Designing an antibody against a DUF5615 domain-containing protein

The site on this bacterial DUF5615 domain-containing protein poses a mixed chemical problem. An antibody Fv must cover exposed phenylalanines and leucines while accommodating a histidine, backbone polar groups and charges of both signs. All structures and binding effects here are computed, not measured.

Target sequence: MKFVVDAHLPRRLCGILSSHGHEAVHTLDLPAGNATSDEVINRISLDDLRVVISKDTDFFFSHTLHGRPWKLLLVKTGNMSTRDLCALLERNLPAIEAALESYTLVEIDRLAVKPVA

Starting design: VH: QVQLVQSGAEVKKPGASVKVSCKASGYTLTDYDMNWVRQAPRQGLEWMGMIYRGDDDTRYAQKFKDRVTMTRDTSTSTVYMELSSLRSEDTAVYYCARGLFPKSEDDRDYWGQGTLVTVSS VL: DIVMTQTPLSLSVTPGQPASISCRSSESLNLLEEYIFLYWYLHKPGQPPQLLIYLASNRASGVPDRFSGSGSGTDFTLKISRVEAEDVGVYYCMQIVGFPRTFGGGTKVEIK

Folding the sequences together gives this model.
Amino acid sequence: MKFVVDAHLPRRLCGILSSHGHEAVHTLDLPAGNATSDEVINRISLDDLRVVISKDTDFFFSHTLHGRPWKLLLVKTGNMSTRDLCALLERNLPAIEAALESYTLVEIDRLAVKPVA
Amino acid sequence: QVQLVQSGAEVKKPGASVKVSCKASGYTLTDYDMNWVRQAPRQGLEWMGMIYRGDDDTRYAQKFKDRVTMTRDTSTSTVYMELSSLRSEDTAVYYCARGLFPKSEDDRDYWGQGTLVTVSS
Amino acid sequence: DIVMTQTPLSLSVTPGQPASISCRSSESLNLLEEYIFLYWYLHKPGQPPQLLIYLASNRASGVPDRFSGSGSGTDFTLKISRVEAEDVGVYYCMQIVGFPRTFGGGTKVEIK
């Protein structure tokens, strides 16, 4: 799968996704870096068929209200260390991949991967 | 003040096309999606599609996908809906609408006055 | 497509009396457990449609407090506590969880 990882999530997630055969781009590595707008991230998602990974509920509302991004993995874990967040996502990758094949909006919290829509 | 003013009523023959305009004032056109909704006589409301804010990308209901084109001209603050291969069942009032699905009290819906399109032999 | 079913198809109400309109969706309209993407519109004769209720239960700006929305999941209700002559028209529920966006078939409210 292809991903774009929001600036508020660790760059290490891109390495983890790559080690599992996925392609990942971090927002900080885009030309505008941390100033990259949600509209640009949404456009990248639609043009390249990239799942957006973000904690920001603005992407959830944009997906529901405007149909953008193409697909969203919403991270609702609260504050976690980079190590713990990456470990959580890595051990749940099979469930995340399975959910994103059939659903366009998927949530992950500390307990579960939840298909939403 | 936000206003959406639509083009006037049209009478068309089956197989023709119609292009309805929706001129927006009182806001920056590219800050909001524009939706098109229609109502056939004695029927309910039907969402046709939308043009996305910030660019010219569109989403159409599958029913209309092969016959509808929605476009925008930012220089005239006007949105267009063109429906081709018209049939008698396309007789309806066509509305442009902004803000159909607000998420807070700070947002509200604005509708054009409607454009009657009559398709008859 | 998500199917939206309204009942009744029409209501004839004595002024000052309550009215209740039901809307049922073929799929849950709850997302993230707490967000309910159901909307209510009123289409008065000779006017464009207008929003009454957003996110299932919130009145739109300028809507009188005699209108209230409730429900979650697949079952929703619009209530008018005291129907007035200006409330005549066709009421529609709408969902935005899926594409296309879909409306219910409408409920016509008339004064007896």
């Amino acid at each position: 799968m292809k991903f774009v990882v929001d600036a508020h999530l660790p760059r290490r997630l891109c390495g983890i996704l790559s080690s599992h055969g996925h392609e990942a781009v971090h927002t900080l590595d885009l030309p505008a870096g941390n100033a990259t707008s949600d509209e640009v991230i949404n456009r990248i998602s639609l043009d390249d068929l990239r799942v957006v990974i973000s904690k920001d509920t603005d992407f959830f509302f944009s997906h529901t209200l405007h149909g953008r991004p193409w697909k969203l993995l919403l991270v609702k874990t609260g504050n976690m260390s980079t190590r713990d967040l990456c470990a959580l996502l890595e051990r749940n990758l099979p469930a995340i991949e399975a959910a994103l094949e059939s659903y366009t909006l998927v949530e992950i919290d500390r307990l579960a991967v939840k298909p939403v829509a | 003040q936000v206003q959406l003013v639509q083009s006037g009523a049209e009478v068309k023959k089956p197989g023709a096309s119609v292009k309805v305009s929706c001129k927006a004032s009182g806001y920056t056109l590219t800050d909001y999606d524009m939706n098109w909704v229609r109502q056939a006589p004695r029927q309910g409301l039907e969402w046709m599609g939308m043009i996305y804010r910030g660019d010219d990308d569109t989403r159409y209901a599958q029913k209309f996908k092969d016959r509808v084109t929605m476009t925008r001209d930012t220089s005239t603050s006007t949105v267009y809906m063109e429906l081709s291969s018209l049939r008698s069942e396309d007789t309806a009032v066509y509305y442009c609408a902004r803000g159909l699905f607000p998420k807070s009290e700070d947002d509200r819906d604005y509708w054009g006055q409607g454009t009657l399109v009559t398709v008859s032999s | 497509d998500i199917v939206m079913t309204q009942t009744p198809l029409s209501l004839s109400v004595t002024p000052g009396q309550p009215a209740s309109i039901s809307c049922r969706s073929s799929e849950s309209l709850n997302l993230l457990e707490e967000y309910i993407f159901l909307y209510w519109y009123l289409h008065k004769p000779g006017q464009p449609p207008q929003l009454l209720i957003y996110l299932a239960s919130n009145r739109a700006s300028g809507v009188p407090d005699r209108f209230s929305g409730s429900g979650s999941g697949t079952d929703f209700t619009l209530k008018i506590s005291r129907v007035e002559a200006e409330d005549v028209g066709v009421y529609y529920c709408m969902q935005i969880v899926g594409f296309p966006r879909t409306f219910g078939g409408g409920t016509k409210v008339e004064i007896k």

HC and LC mark the antibody's heavy and light chains, each numbered sequentially. Every step is made from, and compared with, the best design so far.

Q: What do the swaps HC D33N and LC F37L do to binding?

A: They are predicted to weaken it greatly. In the starting design, HC D33 hydrogen-bonds to target H66, and LC F37 lies against target F60, F61 and T64. The variant cannot be placed reliably, so its contacts are unknown. Leucine may cover the aromatic patch less well, but either swap could be responsible.

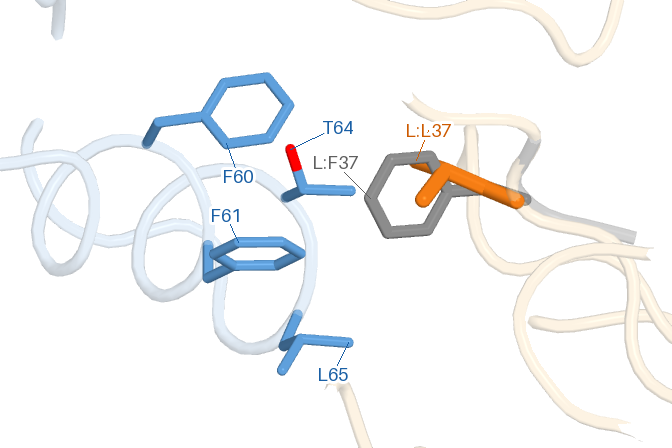
LC F37L is shown with the old side chain in gray, the new one in orange, and target F60, F61, T64 and L65 in blue. Each close-up shows one of several predicted models, with close polar atoms joined by dashes; the discussion ignores those that don't recur across predictions.

Q: Do HC K103A, HC D106E and LC F37L improve recognition of the target?

A: No, predicted recognition is far worse. HC K103 originally rests on target F61, while HC D106 has no lasting contact. Again no dependable binding arrangement emerges. LC F37L appears in both setbacks, which casts suspicion on it without isolating it.

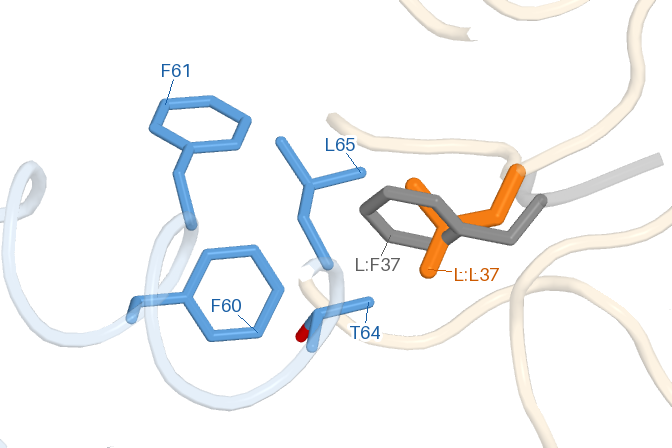
LC F37L is shown beside target F60, F61, T64 and L65.

Q: Is the HC F101Y variant a stronger or weaker binder than the best design so far?

A: Neither; it is predicted to be about on par and is not kept. The ring in CDR-H3 still lies against target L65, and the new hydroxyl hydrogen-bonds to that residue's backbone. HC D55 meanwhile loses its salt bridge to target R43, perhaps offsetting the gain.

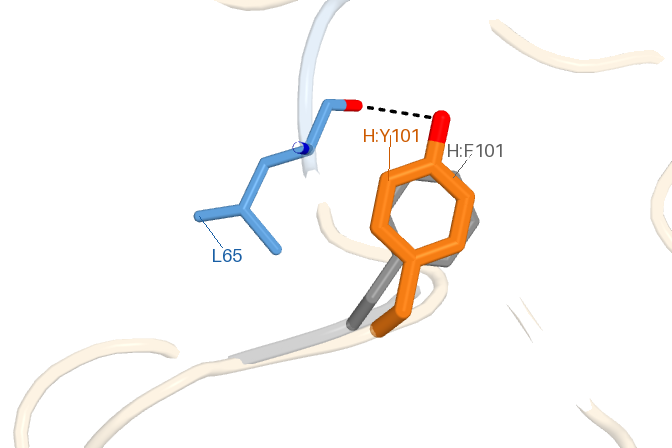
HC F101Y is shown next to target L65.

Q: True or false: LC L31W changes binding very little.

A: False; modelled binding deteriorates sharply. LC L31, in CDR-L1, nestles among target F60, T64 and V116, whereas the tryptophan variant finds no convincing fit. The larger side chain is probably too bulky for this space.

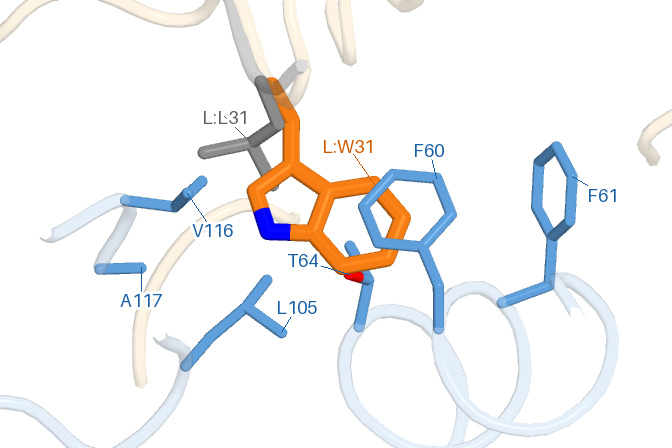
LC L31W is overlaid on the earlier design's pose, with target F60, F61, T64, L105, V116 and A117.

Q: With HC D33F and HC D55E, does the antibody still hold onto the target as well as before?

A: Yes, about as well in the prediction, and the starting design stays. HC F33 trades the hydrogen bond to target H66 for packing against H66 and R68. HC E55 gives up the salt bridges to target R43 and R68, HC Y52 leaves target H66, and HC R53 nears the like-charged target R43. The new ring's packing may compensate for these costs.

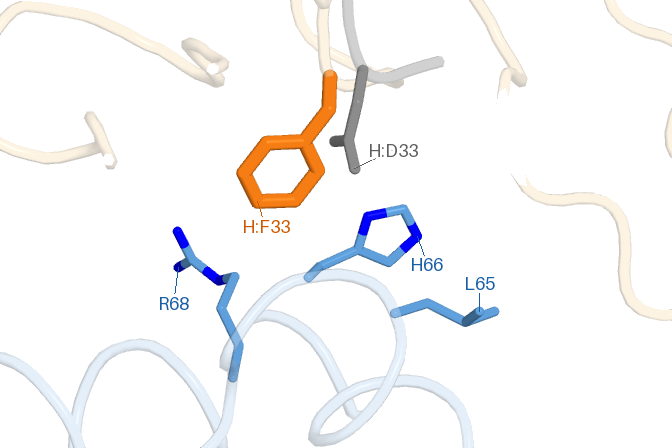
HC D33F is shown with target L65, H66 and R68.

Q: What do HC D33T, HC Y52E and LC L31I do to binding?

A: They greatly weaken predicted binding. The swaps alter the hydrogen-bond partner of target H66, the ring against target H66 and R68, and the leucine beside target F60. With no trustworthy model of the new complex, the damage cannot be assigned to any one of them.

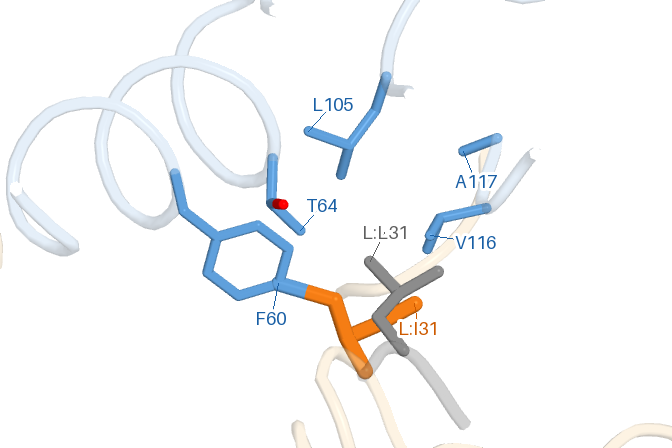
LC L31I is shown among target F60, T64, L105, V116 and A117.

Q: Does HC R53E improve recognition of the target?

A: No, computed recognition worsens severely. HC R53, in CDR-H2, forms a salt bridge with target E39, and the variant has no reliable placement. Reversing the charge plausibly turns attraction into repulsion.

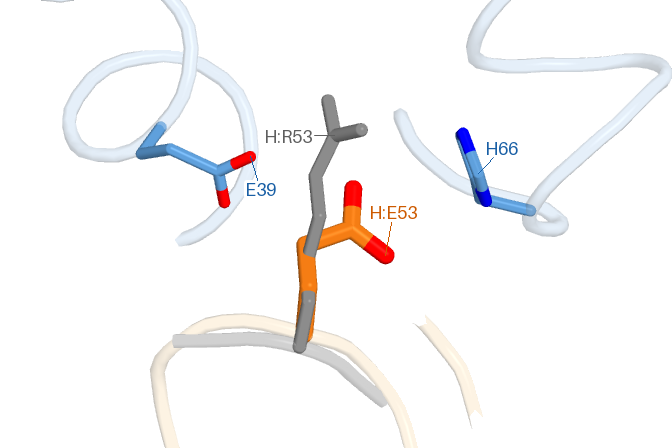
HC R53E is overlaid on the earlier design's pose, near target E39 and H66.

Q: Is the variant with HC F101Y and LC G98Q a stronger or weaker binder?

A: It is predicted to be stronger, and both swaps are carried forward. HC Y101 again adds a hydrogen bond to the backbone of target L65, while LC L31 loses touch with target T64. LC position 98, in CDR-L3, has no persistent contact before or after. Since HC F101Y alone is neutral, the glutamine seems to matter, by itself or with the tyrosine, but the contacts do not explain how.

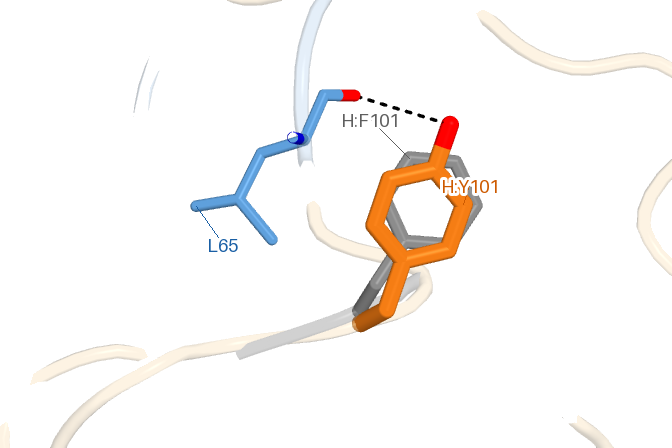
HC F101Y is shown against target L65.

Q: True or false: HC K103L changes binding very little.

A: False; predicted binding improves, and the swap is kept. Both lysine and leucine lie against target F61 and L65, and LC F99 now gains contact with target H66. Leucine may suit this setting because it covers nonpolar surface without bringing an unpaired charge.

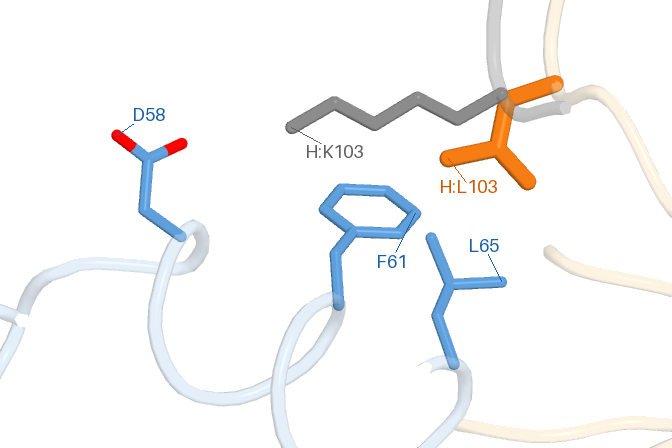
HC K103L is shown with target D58, F61 and L65.

Q: With HC Y52L, LC F99H and LC R101Y, does the antibody hold on as well as before?

A: No, it is expected to hold on far less well. HC Y52 by now hydrogen-bonds to target E39 and lies against H66 and R68, two residues that leucine only grazes. LC H99 loses the phenylalanine's contacts with target H66 and G67. LC Y101 forfeits the arginine's hydrogen bonds to the backbone of target T64 and L65. A new salt bridge from LC E34 to target K76 apparently cannot repay these combined losses.

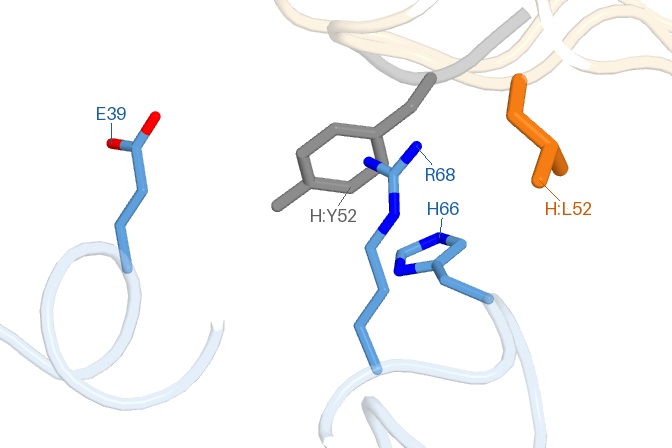
HC Y52L is shown with target E39, H66 and R68.

Q: What do HC D33Y, HC M50F and HC Y52D do to binding?

A: They weaken modelled binding greatly. HC Y33 keeps a hydrogen bond to target H66, and HC F50 meets that histidine more fully than methionine does, although HC R53 loses contact with it. HC D52 gains a salt bridge to target R68 but sacrifices the tyrosine's packing and its hydrogen bond to target E39. That sacrifice is one possible cause, and crowding by the new rings is another.

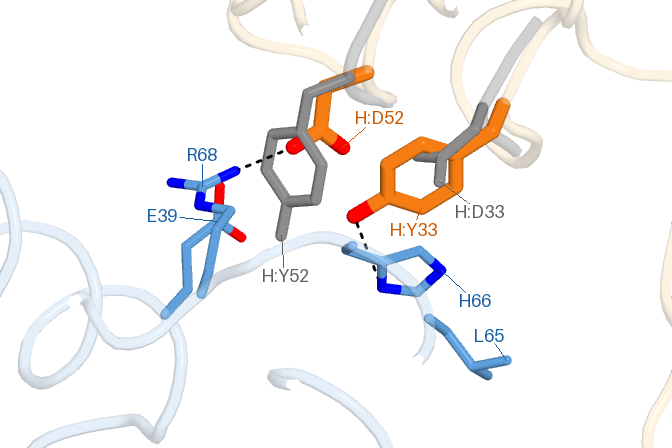
HC Y52D and HC D33Y are shown with target E39, L65, H66 and R68.

Q: Do HC R53P, HC L103K and LC I96A improve recognition of the target?

A: Yes, predicted recognition improves, and this becomes the best design so far. By this step HC R53 no longer pairs with target E39, so proline gives up only its packing on target H66. The restored HC K103 leaves target L65 but keeps F61 and forms a salt bridge with D58. LC A96 merely brushes target T64 and L65, where isoleucine presses on T64.

Elsewhere, HC D33 replaces HC D55 as the salt-bridge partner of target R68, HC R59 settles against target G67, LC L31 regains target T64, and HC Y52 leaves target H66. The gain may come from this broad rearrangement, and no single swap can claim it.

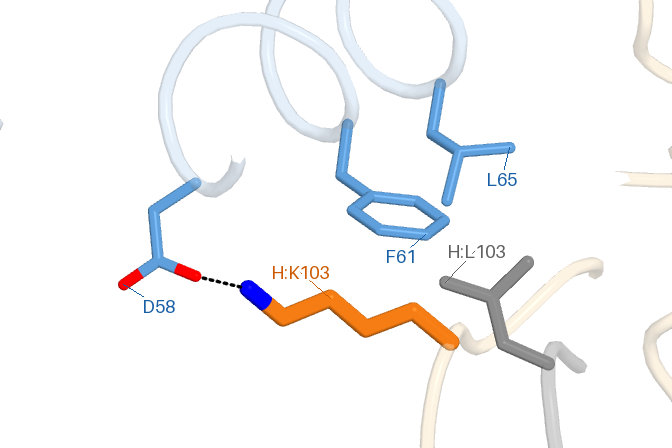
HC L103K is shown with target D58, F61 and L65.

Q: Is the variant with HC Y52Q and LC F99Q a stronger or weaker binder?

A: It is predicted to be weaker. HC Q52 hydrogen-bonds to target R68 and the H66 backbone but loses E39. LC Q99 lets go of target H66 and G67, and HC R59 no longer lies against that glycine. The new polar bonds seem an inadequate substitute for the aromatic rings.

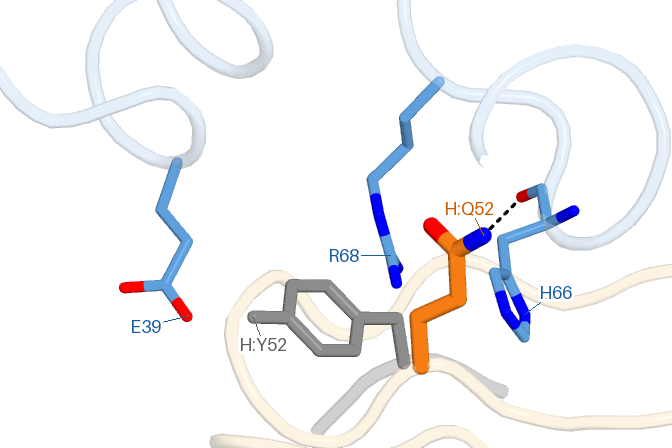
HC Y52Q is shown with target E39, H66 and R68.

Q: True or false: LC A96L changes binding very little.

A: False; computed binding deteriorates greatly. Leucine sits against target L65, where alanine only skims T64 and L65. The added contact does not explain the loss, though the extra bulk might disturb neighbouring side chains.

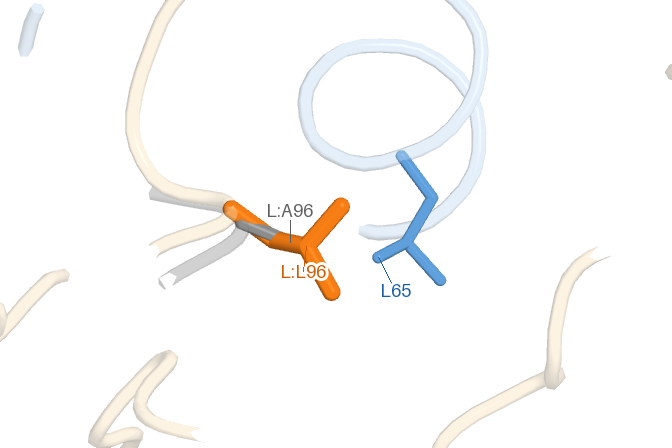
LC A96L is shown beside target L65.

The best design overall carries HC R53P, HC F101Y, LC I96A and LC G98Q, with HC position 103 back at lysine. It is predicted to bind far better than the start, and its interface is modelled with confidence.

Final design: VH: QVQLVQSGAEVKKPGASVKVSCKASGYTLTDYDMNWVRQAPRQGLEWMGMIYPGDDDTRYAQKFKDRVTMTRDTSTSTVYMELSSLRSEDTAVYYCARGLYPKSEDDRDYWGQGTLVTVSS VL: DIVMTQTPLSLSVTPGQPASISCRSSESLNLLEEYIFLYWYLHKPGQPPQLLIYLASNRASGVPDRFSGSGSGTDFTLKISRVEAEDVGVYYCMQAVQFPRTFGGGTKVEIK

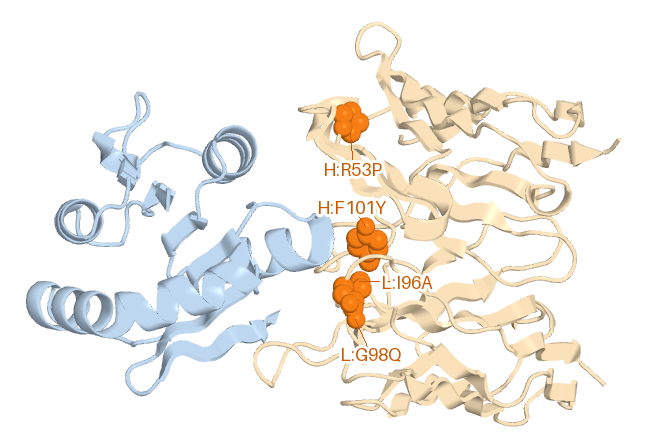
The final complex is shown with the target in pale blue, the binder in pale orange, and side chains that differ from the start as orange spheres.

For this target, the predictions favor a closely fitted hydrophobic cover. LC L31, L32, Y35 and F37 surround target F60, with the leucines reaching V116 and the rings reaching F61. Aromatic side chains also suit HC 101 against target L65, LC 99 against target H66 and G67, and HC 52, where tyrosine lies on target R68 and hydrogen-bonds to E39.

Around this cover they favor matched polar partners: HC D33 for target H66 and R68, LC R101 for the backbone of target T64 and L65, and HC R59 for that of target G67. HC 103 appears to want a side chain that covers target F61, either leucine or a lysine that also reaches target D58.

The predictions argue most directly against tryptophan at LC 31, leucine at LC 96 and glutamate at HC 53. They also discourage removing the rings at HC 52, LC 37 and LC 99, although that evidence comes only from combined swaps.